# Fitting a minibinder to the surface of CtsR

The surface this binder covers on the transcriptional regulator CtsR runs from a short helix and its neighbouring strands, across a loop, to a helical face mixing aromatic and charged side chains.

Target sequence: MILSEQIARLIEEMLNDSDGTLEIGRNELATRMGCVPSQINYVITSRFTPQKGYIVESRRGGGGFIRITRVHLDKAQYLMHVYSAVGDSIEYDEARAFILHLMQDEIITEREAALLLSVMSERAMDTLQKETRSSVRACVLRSVILRLAAM

Starting binder, 80 residues: RRPGGRVLDLGQYALQINGKPYLYFYIILKDKDGRYFVSAVSATNPDLPPYIKEVEADDDAELEEKAIEYAEEVAREENQ

Structure prediction before any mutation:
Amino acid sequence: MILSEQIARLIEEMLNDSDGTLEIGRNELATRMGCVPSQINYVITSRFTPQKGYIVESRRGGGGFIRITRVHLDKAQYLMHVYSAVGDSIEYDEARAFILHLMQDEIITEREAALLLSVMSERAMDTLQKETRSSVRACVLRSVILRLAAM
Amino acid sequence: RRPGGRVLDLGQYALQINGKPYLYFYIILKDKDGRYFVSAVSATNPDLPPYIKEVEADDDAELEEKAIEYAEEVAREENQ
Repeated sequence: MILSEQIARLIEEMLNDSDGTLEIGRNELATRMGCVPSQINYVITSRFTPQKGYIVESRRGGGGFIRITRVHLDKAQYLMHVYSAVGDSIEYDEARAFILHLMQDEIITEREAALLLSVMSERAMDTLQKETRSSVRACVLRSVILRLAAM
Repeated sequence: RRPGGRVLDLGQYALQINGKPYLYFYIILKDKDGRYFVSAVSATNPDLPPYIKEVEADDDAELEEKAIEYAEEVAREENQ
């Protein structure tokens, strides 16, 4: 396992144990991992980003204090927004964007994403008239989203 | 029918306003005339509606920057 992945996993575990908010000194974390503080900084800036749902605060001096907050994702609320965004009609590349983002947000597994992409493909729908493929695709994806929201 | 056209990409963005954390969901769209739109909505407060505006961008990186900027704008207006 690469050191940066080990550091990221430790931070995730600490976030889970602290209900989504971690406060720790960079030196303390570096000592725990047997690495230097700059390696901690690299992992934090590259992996714990606002685009991945994290807020990082750091303080200058005084031991290099860090606060990482993982903003809680309300799964049902998130999925209802995705449901609305799919709408009544989508093309394959739109469906792919939705499915990959569901996987990135850990709502579905990589295996589930691959199966859904297969079902959404033009080849899978080649017996349908082209005019109906986009509406069928949207209907199927919305049905999956509703099922996911209920789980 | 979805305002703003077909979906090009999706994303989320976490930010802090007055010490409180927020998460926003955004969607990048393109209509049949080639115009780009960004829709943004709170992922943490179910009572808030989505918002949409047209944006201009020269490439995908600029589109994402504009989407994040709009999500921040919406977040600050709703939470200040």

The binder's first strand spans this surface, with Leu10 against the target's Phe98 and His101, and the Ala14 backbone hydrogen-bonded to that of the target's Pro50. Each trial mutates the best design so far, the incumbent. All structures and outcomes here are computed predictions, untested by experiment.

## Trial 1: R2L/I68L

The R2L/I68L variant is predicted to associate less readily than the starting design, which stays. Loop residue Arg2 pairs with the target's Glu94 and hydrogen-bonds to its Ala85 and Val86 backbone, which a leucine side chain cannot do. Helical Ile68 rests on the target's Gln51. The variant cannot be placed reliably, and neither mutation can be singled out.

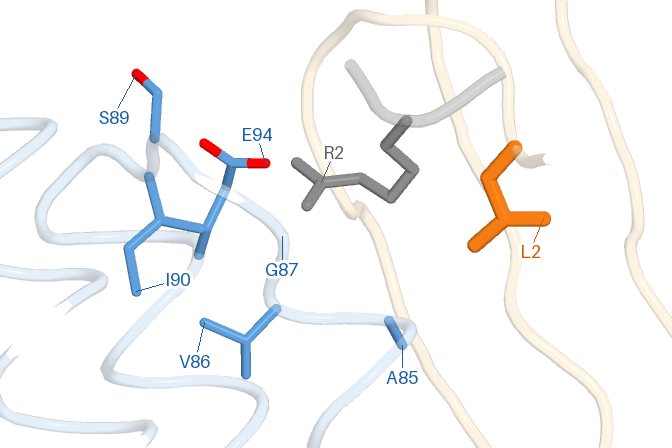
R2L overlaid on the earlier pose, with the old side chain gray, the new one orange, and target residues including Ala85, Val86 and Glu94 blue. Only one of the repeated predictions is pictured each time, with dashes for its possible hydrogen bonds; the text follows the consensus of the predictions, so the two can differ.

## Trial 2: Q16K/F25S

With Q16K/F25S, modelled engagement intensifies, and both mutations carry forward. On the first strand, Lys16 still lies against the target's Ile55 but turns a hydrogen bond to Glu57 into a salt bridge, despite the target's Arg67 nearby. On the second strand, Ser25 keeps contact with the target's Tyr78 and loses the ring's packing against His81. The charge pair plausibly helps, though it is not tested alone.

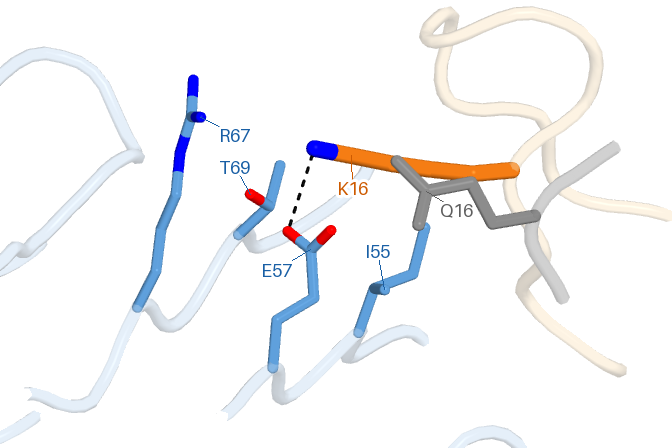
Q16K beside the target's Ile55, Glu57 and Arg67.

## Trial 3: Q12K

Q12K greatly strengthens predicted binding and joins the incumbent. First-strand Gln12 hydrogen-bonds to the target's Asp105; lysine makes a salt bridge there and also leans on Tyr78. A long aliphatic stem with a positive tip seems well suited to this spot. The binder's Thr44 also gains a hydrogen bond to the target's His72 backbone.

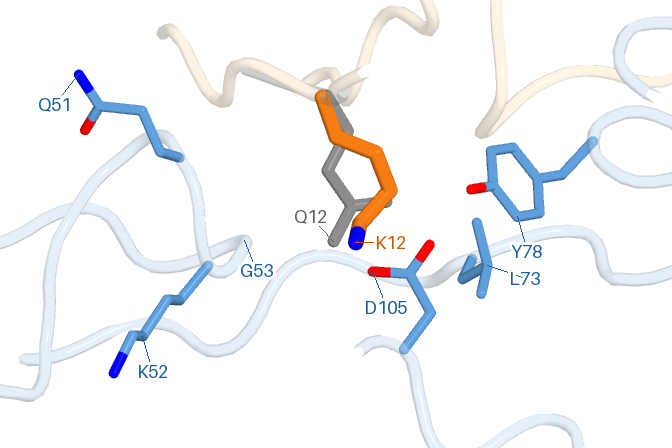
Q12K among target residues including Leu73, Tyr78 and Asp105.

## Trial 4: V7I/V41I

For V7I/V41I, computed affinity falls, so the incumbent stands. First-strand Ile7 trades the target's Phe98 for Val86 and a backbone hydrogen bond to Glu94, while third-strand Ile41 reaches the target's Gln77 as well as His81. Elsewhere, the binder's Ser25 and Ala43 lose hydrogen bonds to the target's His81 and Asp74, suggesting that the added bulk shifts the sheet.

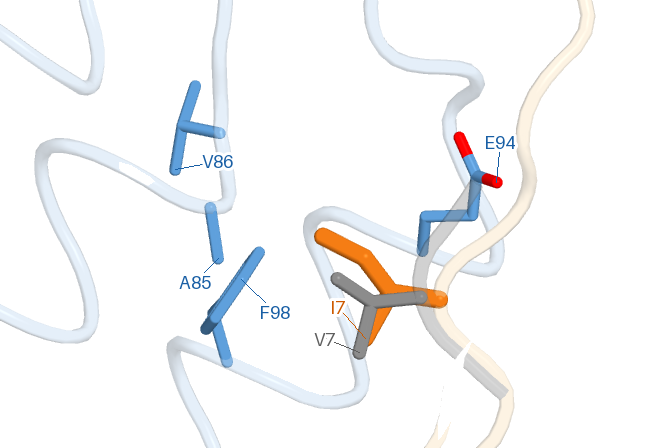
V7I with the target's Ala85, Val86, Glu94 and Phe98.

## Trial 5: A71V

The A71V variant is expected to associate about as readily as the incumbent and is not kept. Neither side chain at this helical position makes lasting contact with CtsR, which fits the result.

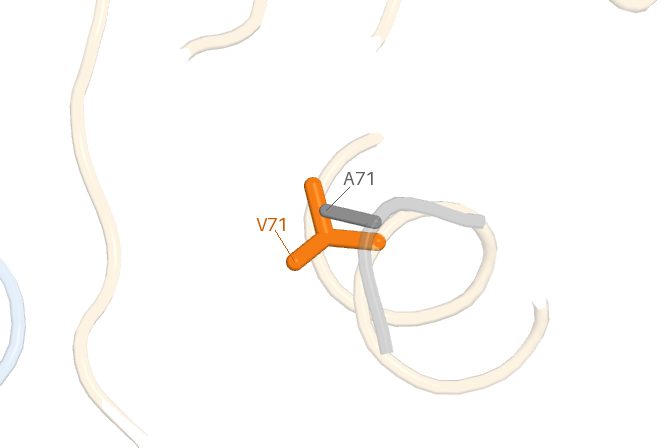
A71V, with no target residue close enough to draw.

## Trial 6: Y26F/L48H

With Y26F/L48H, predicted engagement wanes sharply, and the pair is dropped. Second-strand Tyr26 only grazes the target's His81, and loop residue Leu48 bonds to the target's Gln77 through its backbone. The variant has no dependable binding mode, a loss these contacts do not explain.

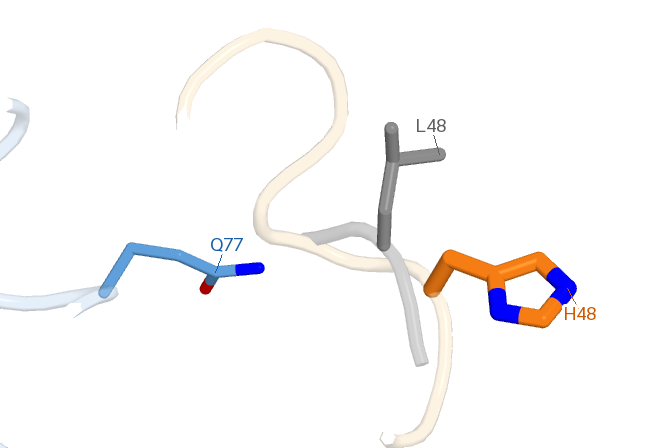
L48H overlaid on the earlier pose beside the target's Gln77.

## Trial 7: I27N/I68H

I27N/I68H greatly weakens modelled binding and is discarded. Second-strand Ile27 lies against the target's His81 and Ala85, while Ile68 brushes the target's Gln51. Both become more polar, but without a trustworthy structure for the variant, the cause stays open.

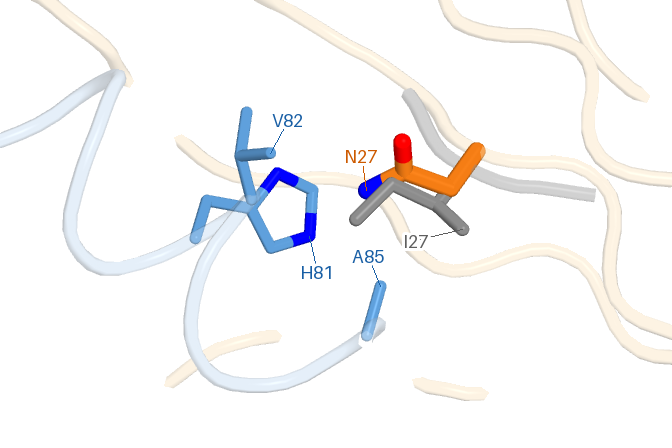
I27N overlaid on the earlier pose near the target's His81, Val82 and Ala85.

## Trial 8: K16D/S39F

For K16D/S39F, predicted affinity falls steeply, leaving the incumbent in place. Aspartate would face the target's Glu57 with a like charge in place of the salt bridge, and phenylalanine cannot make third-strand Ser39's hydrogen bond to the target's His81. Either could explain why no convincing complex emerges.

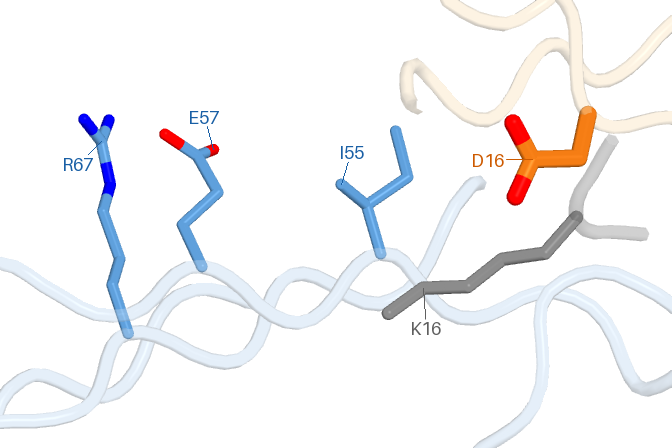
K16D with the target's Ile55, Glu57 and Arg67.

## Trial 9: S25F/I27N/Y51R

The S25F/I27N/Y51R variant is predicted to associate more readily and becomes the incumbent. The restored Phe25 spreads over the target's Leu73, Gln77, Tyr78 and His81. Serine's hydrogen bond to that histidine goes, but Asn27 supplies one in place of isoleucine's packing. Fourth-strand position 51 stays off the interface. The binder's Lys12 shifts from the target's Tyr78 to Leu73 and the Gln51 backbone.

Phe25 and Asn27 may complement each other, one burying surface and the other satisfying the histidine. That could be why I27N fares differently here than in trial 7, although no mutation is isolated.

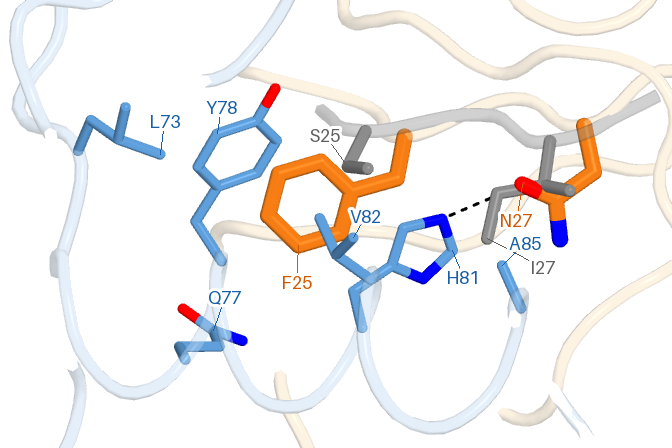
S25F/I27N against target residues including Leu73, Gln77, Tyr78 and His81.

## Trial 10: R2K/R6A/S42D

With R2K/R6A/S42D, computed engagement wanes sharply, and none is kept. Lys2 loses arginine's hydrogen bond to the target's Ser84 backbone. First-strand Ala6 gives up glancing contacts with the target's Glu91 and Glu94, as third-strand Asp42 does with the target's Gln77. These small losses hardly explain the drop, though less positive charge near the glutamates may contribute.

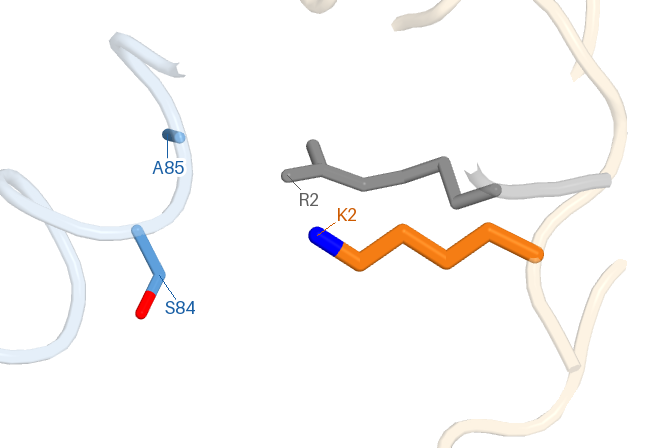
R2K beside the target's Ser84 and Ala85.

## Trial 11: L10R/Y13H

L10R/Y13H severely weakens predicted binding and is rejected. Leu10 nestles among the target's Val82, Phe98 and His101, and Tyr13, on the same strand, covers the target's Pro50 and Gln51. Burying arginine in a largely nonpolar site is probably costly, but the variant's placement is uncertain and His13 may share the blame.

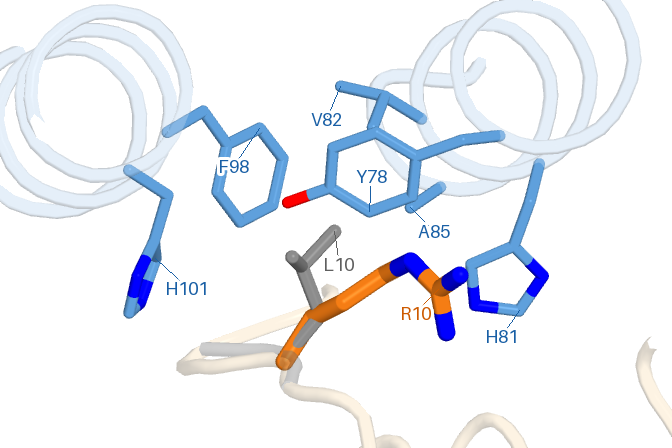
L10R overlaid on the earlier pose among target residues including Val82, Phe98 and His101.

## Trial 12: L10M/Y22M

For L10M/Y22M, expected affinity stays roughly level, and the incumbent remains. Met10 keeps the target's Val82 and Phe98 and adds Tyr78 and His81, retaining only the backbone hydrogen bond to His101. Second-strand position 22 skims the target's Val71 either way. The site around position 10 apparently accepts another flexible hydrophobic residue.

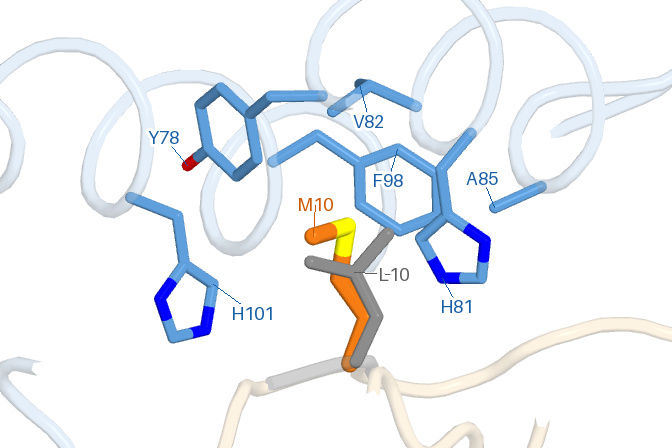
L10M among target residues including Tyr78, His81, Val82 and Phe98.

## Trial 13: L23F

The L23F variant is predicted to associate far less readily and is set aside. Second-strand Leu23 sits on the target's Leu73, whereas Phe23 meets the target's Tyr78, Phe98 and His101, with the binder docked differently. The ring probably does not fit where leucine does.

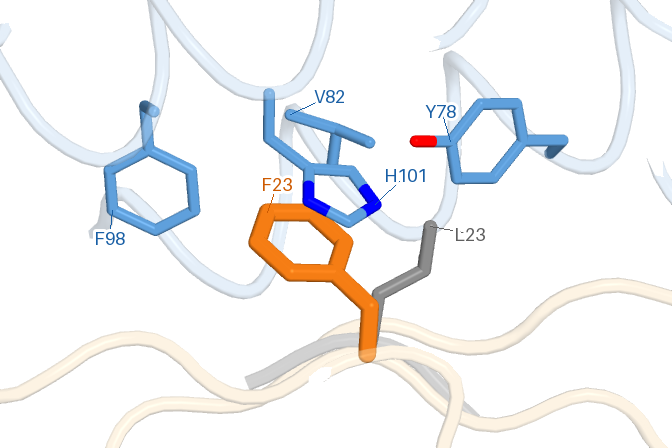
L23F near the target's Tyr78, Phe98 and His101, with the old binder overlaid on the new pose.

## Trial 14: G5M/L8I

With G5M/L8I, modelled engagement intensifies, and both carry forward. Loop position 5 has no persistent target contact before or after, and first-strand Ile8 rests on the target's Glu94 just as leucine does. The contacts do not explain the gain; a beta-branched residue might steady the strand.

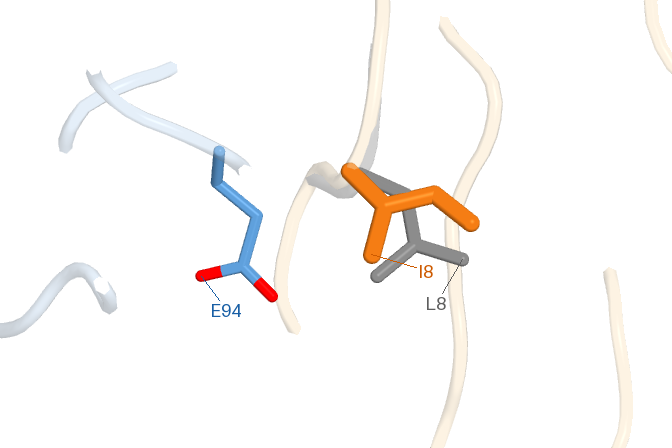
L8I beside the target's Glu94.

## Trial 15: I68H

I68H leaves predicted binding about as it is and is not adopted. Histidine keeps the contact with the target's Gln51 and adds a hydrogen bond, while the binder's Tyr13 loses touch with that glutamine, perhaps an even trade. Each mutation from trial 7 is thus tolerated in another background.

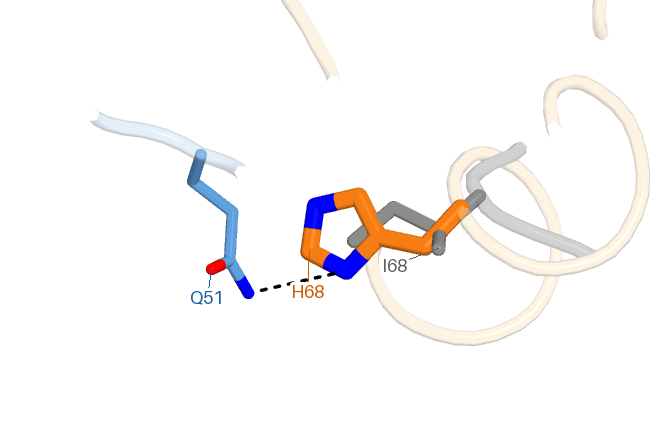
I68H beside the target's Gln51.

## Trial 16: I8R/K12F/L23A

For I8R/K12F/L23A, computed affinity falls steeply, and the incumbent holds. Phe12 cannot form lysine's salt bridge to the target's Asp105, and Ala23 offers little to cover the target's Leu73. Arg8 could in principle pair with the target's Glu94, but no reliable complex shows this, and the effects cannot be separated.

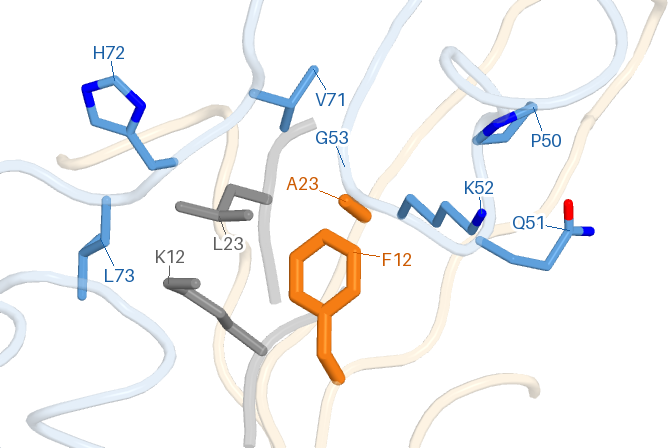
K12F/L23A near target residues including Gln51, Val71 and Leu73.

## The resulting design

The best design comes from trial 14. It carries G5M/L8I/Q12K/Q16K/I27N/Y51R and is predicted to bind far better than the start, with a confidently modelled interface.

Final sequence: RRPGMRVIDLGKYALKINGKPYLYFYNILKDKDGRYFVSAVSATNPDLPPRIKEVEADDDAELEEKAIEYAEEVAREENQ

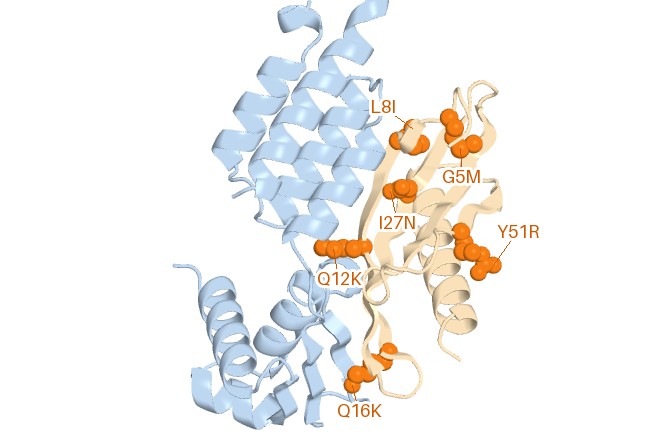
The final complex, with CtsR pale blue, the binder pale orange, and side chains that differ from the start as orange spheres.

## What CtsR wants from a binder

The predictions favor lysines on the binder's first strand, at position 12 facing the target's Asp105 and at 16 facing its Glu57; only Lys12 shows its benefit in isolation. On the same strand, they favor leucine or methionine at 10 against the target's Val82 and Phe98, with Tyr13 and the Ala14 backbone holding the target's Pro50. On the second strand, the favored arrangement sets Leu23 on the target's Leu73, Phe25 across its Tyr78 and His81, and Asn27 hydrogen-bonded to that histidine.

The clearest thing to avoid is phenylalanine at binder position 23. Less directly, the combined mutations argue against a charge at 10, an acid at 16, loss of the lysine at 12, extra bulk at 7 and 41, and removal of the arginines at 2 and 6.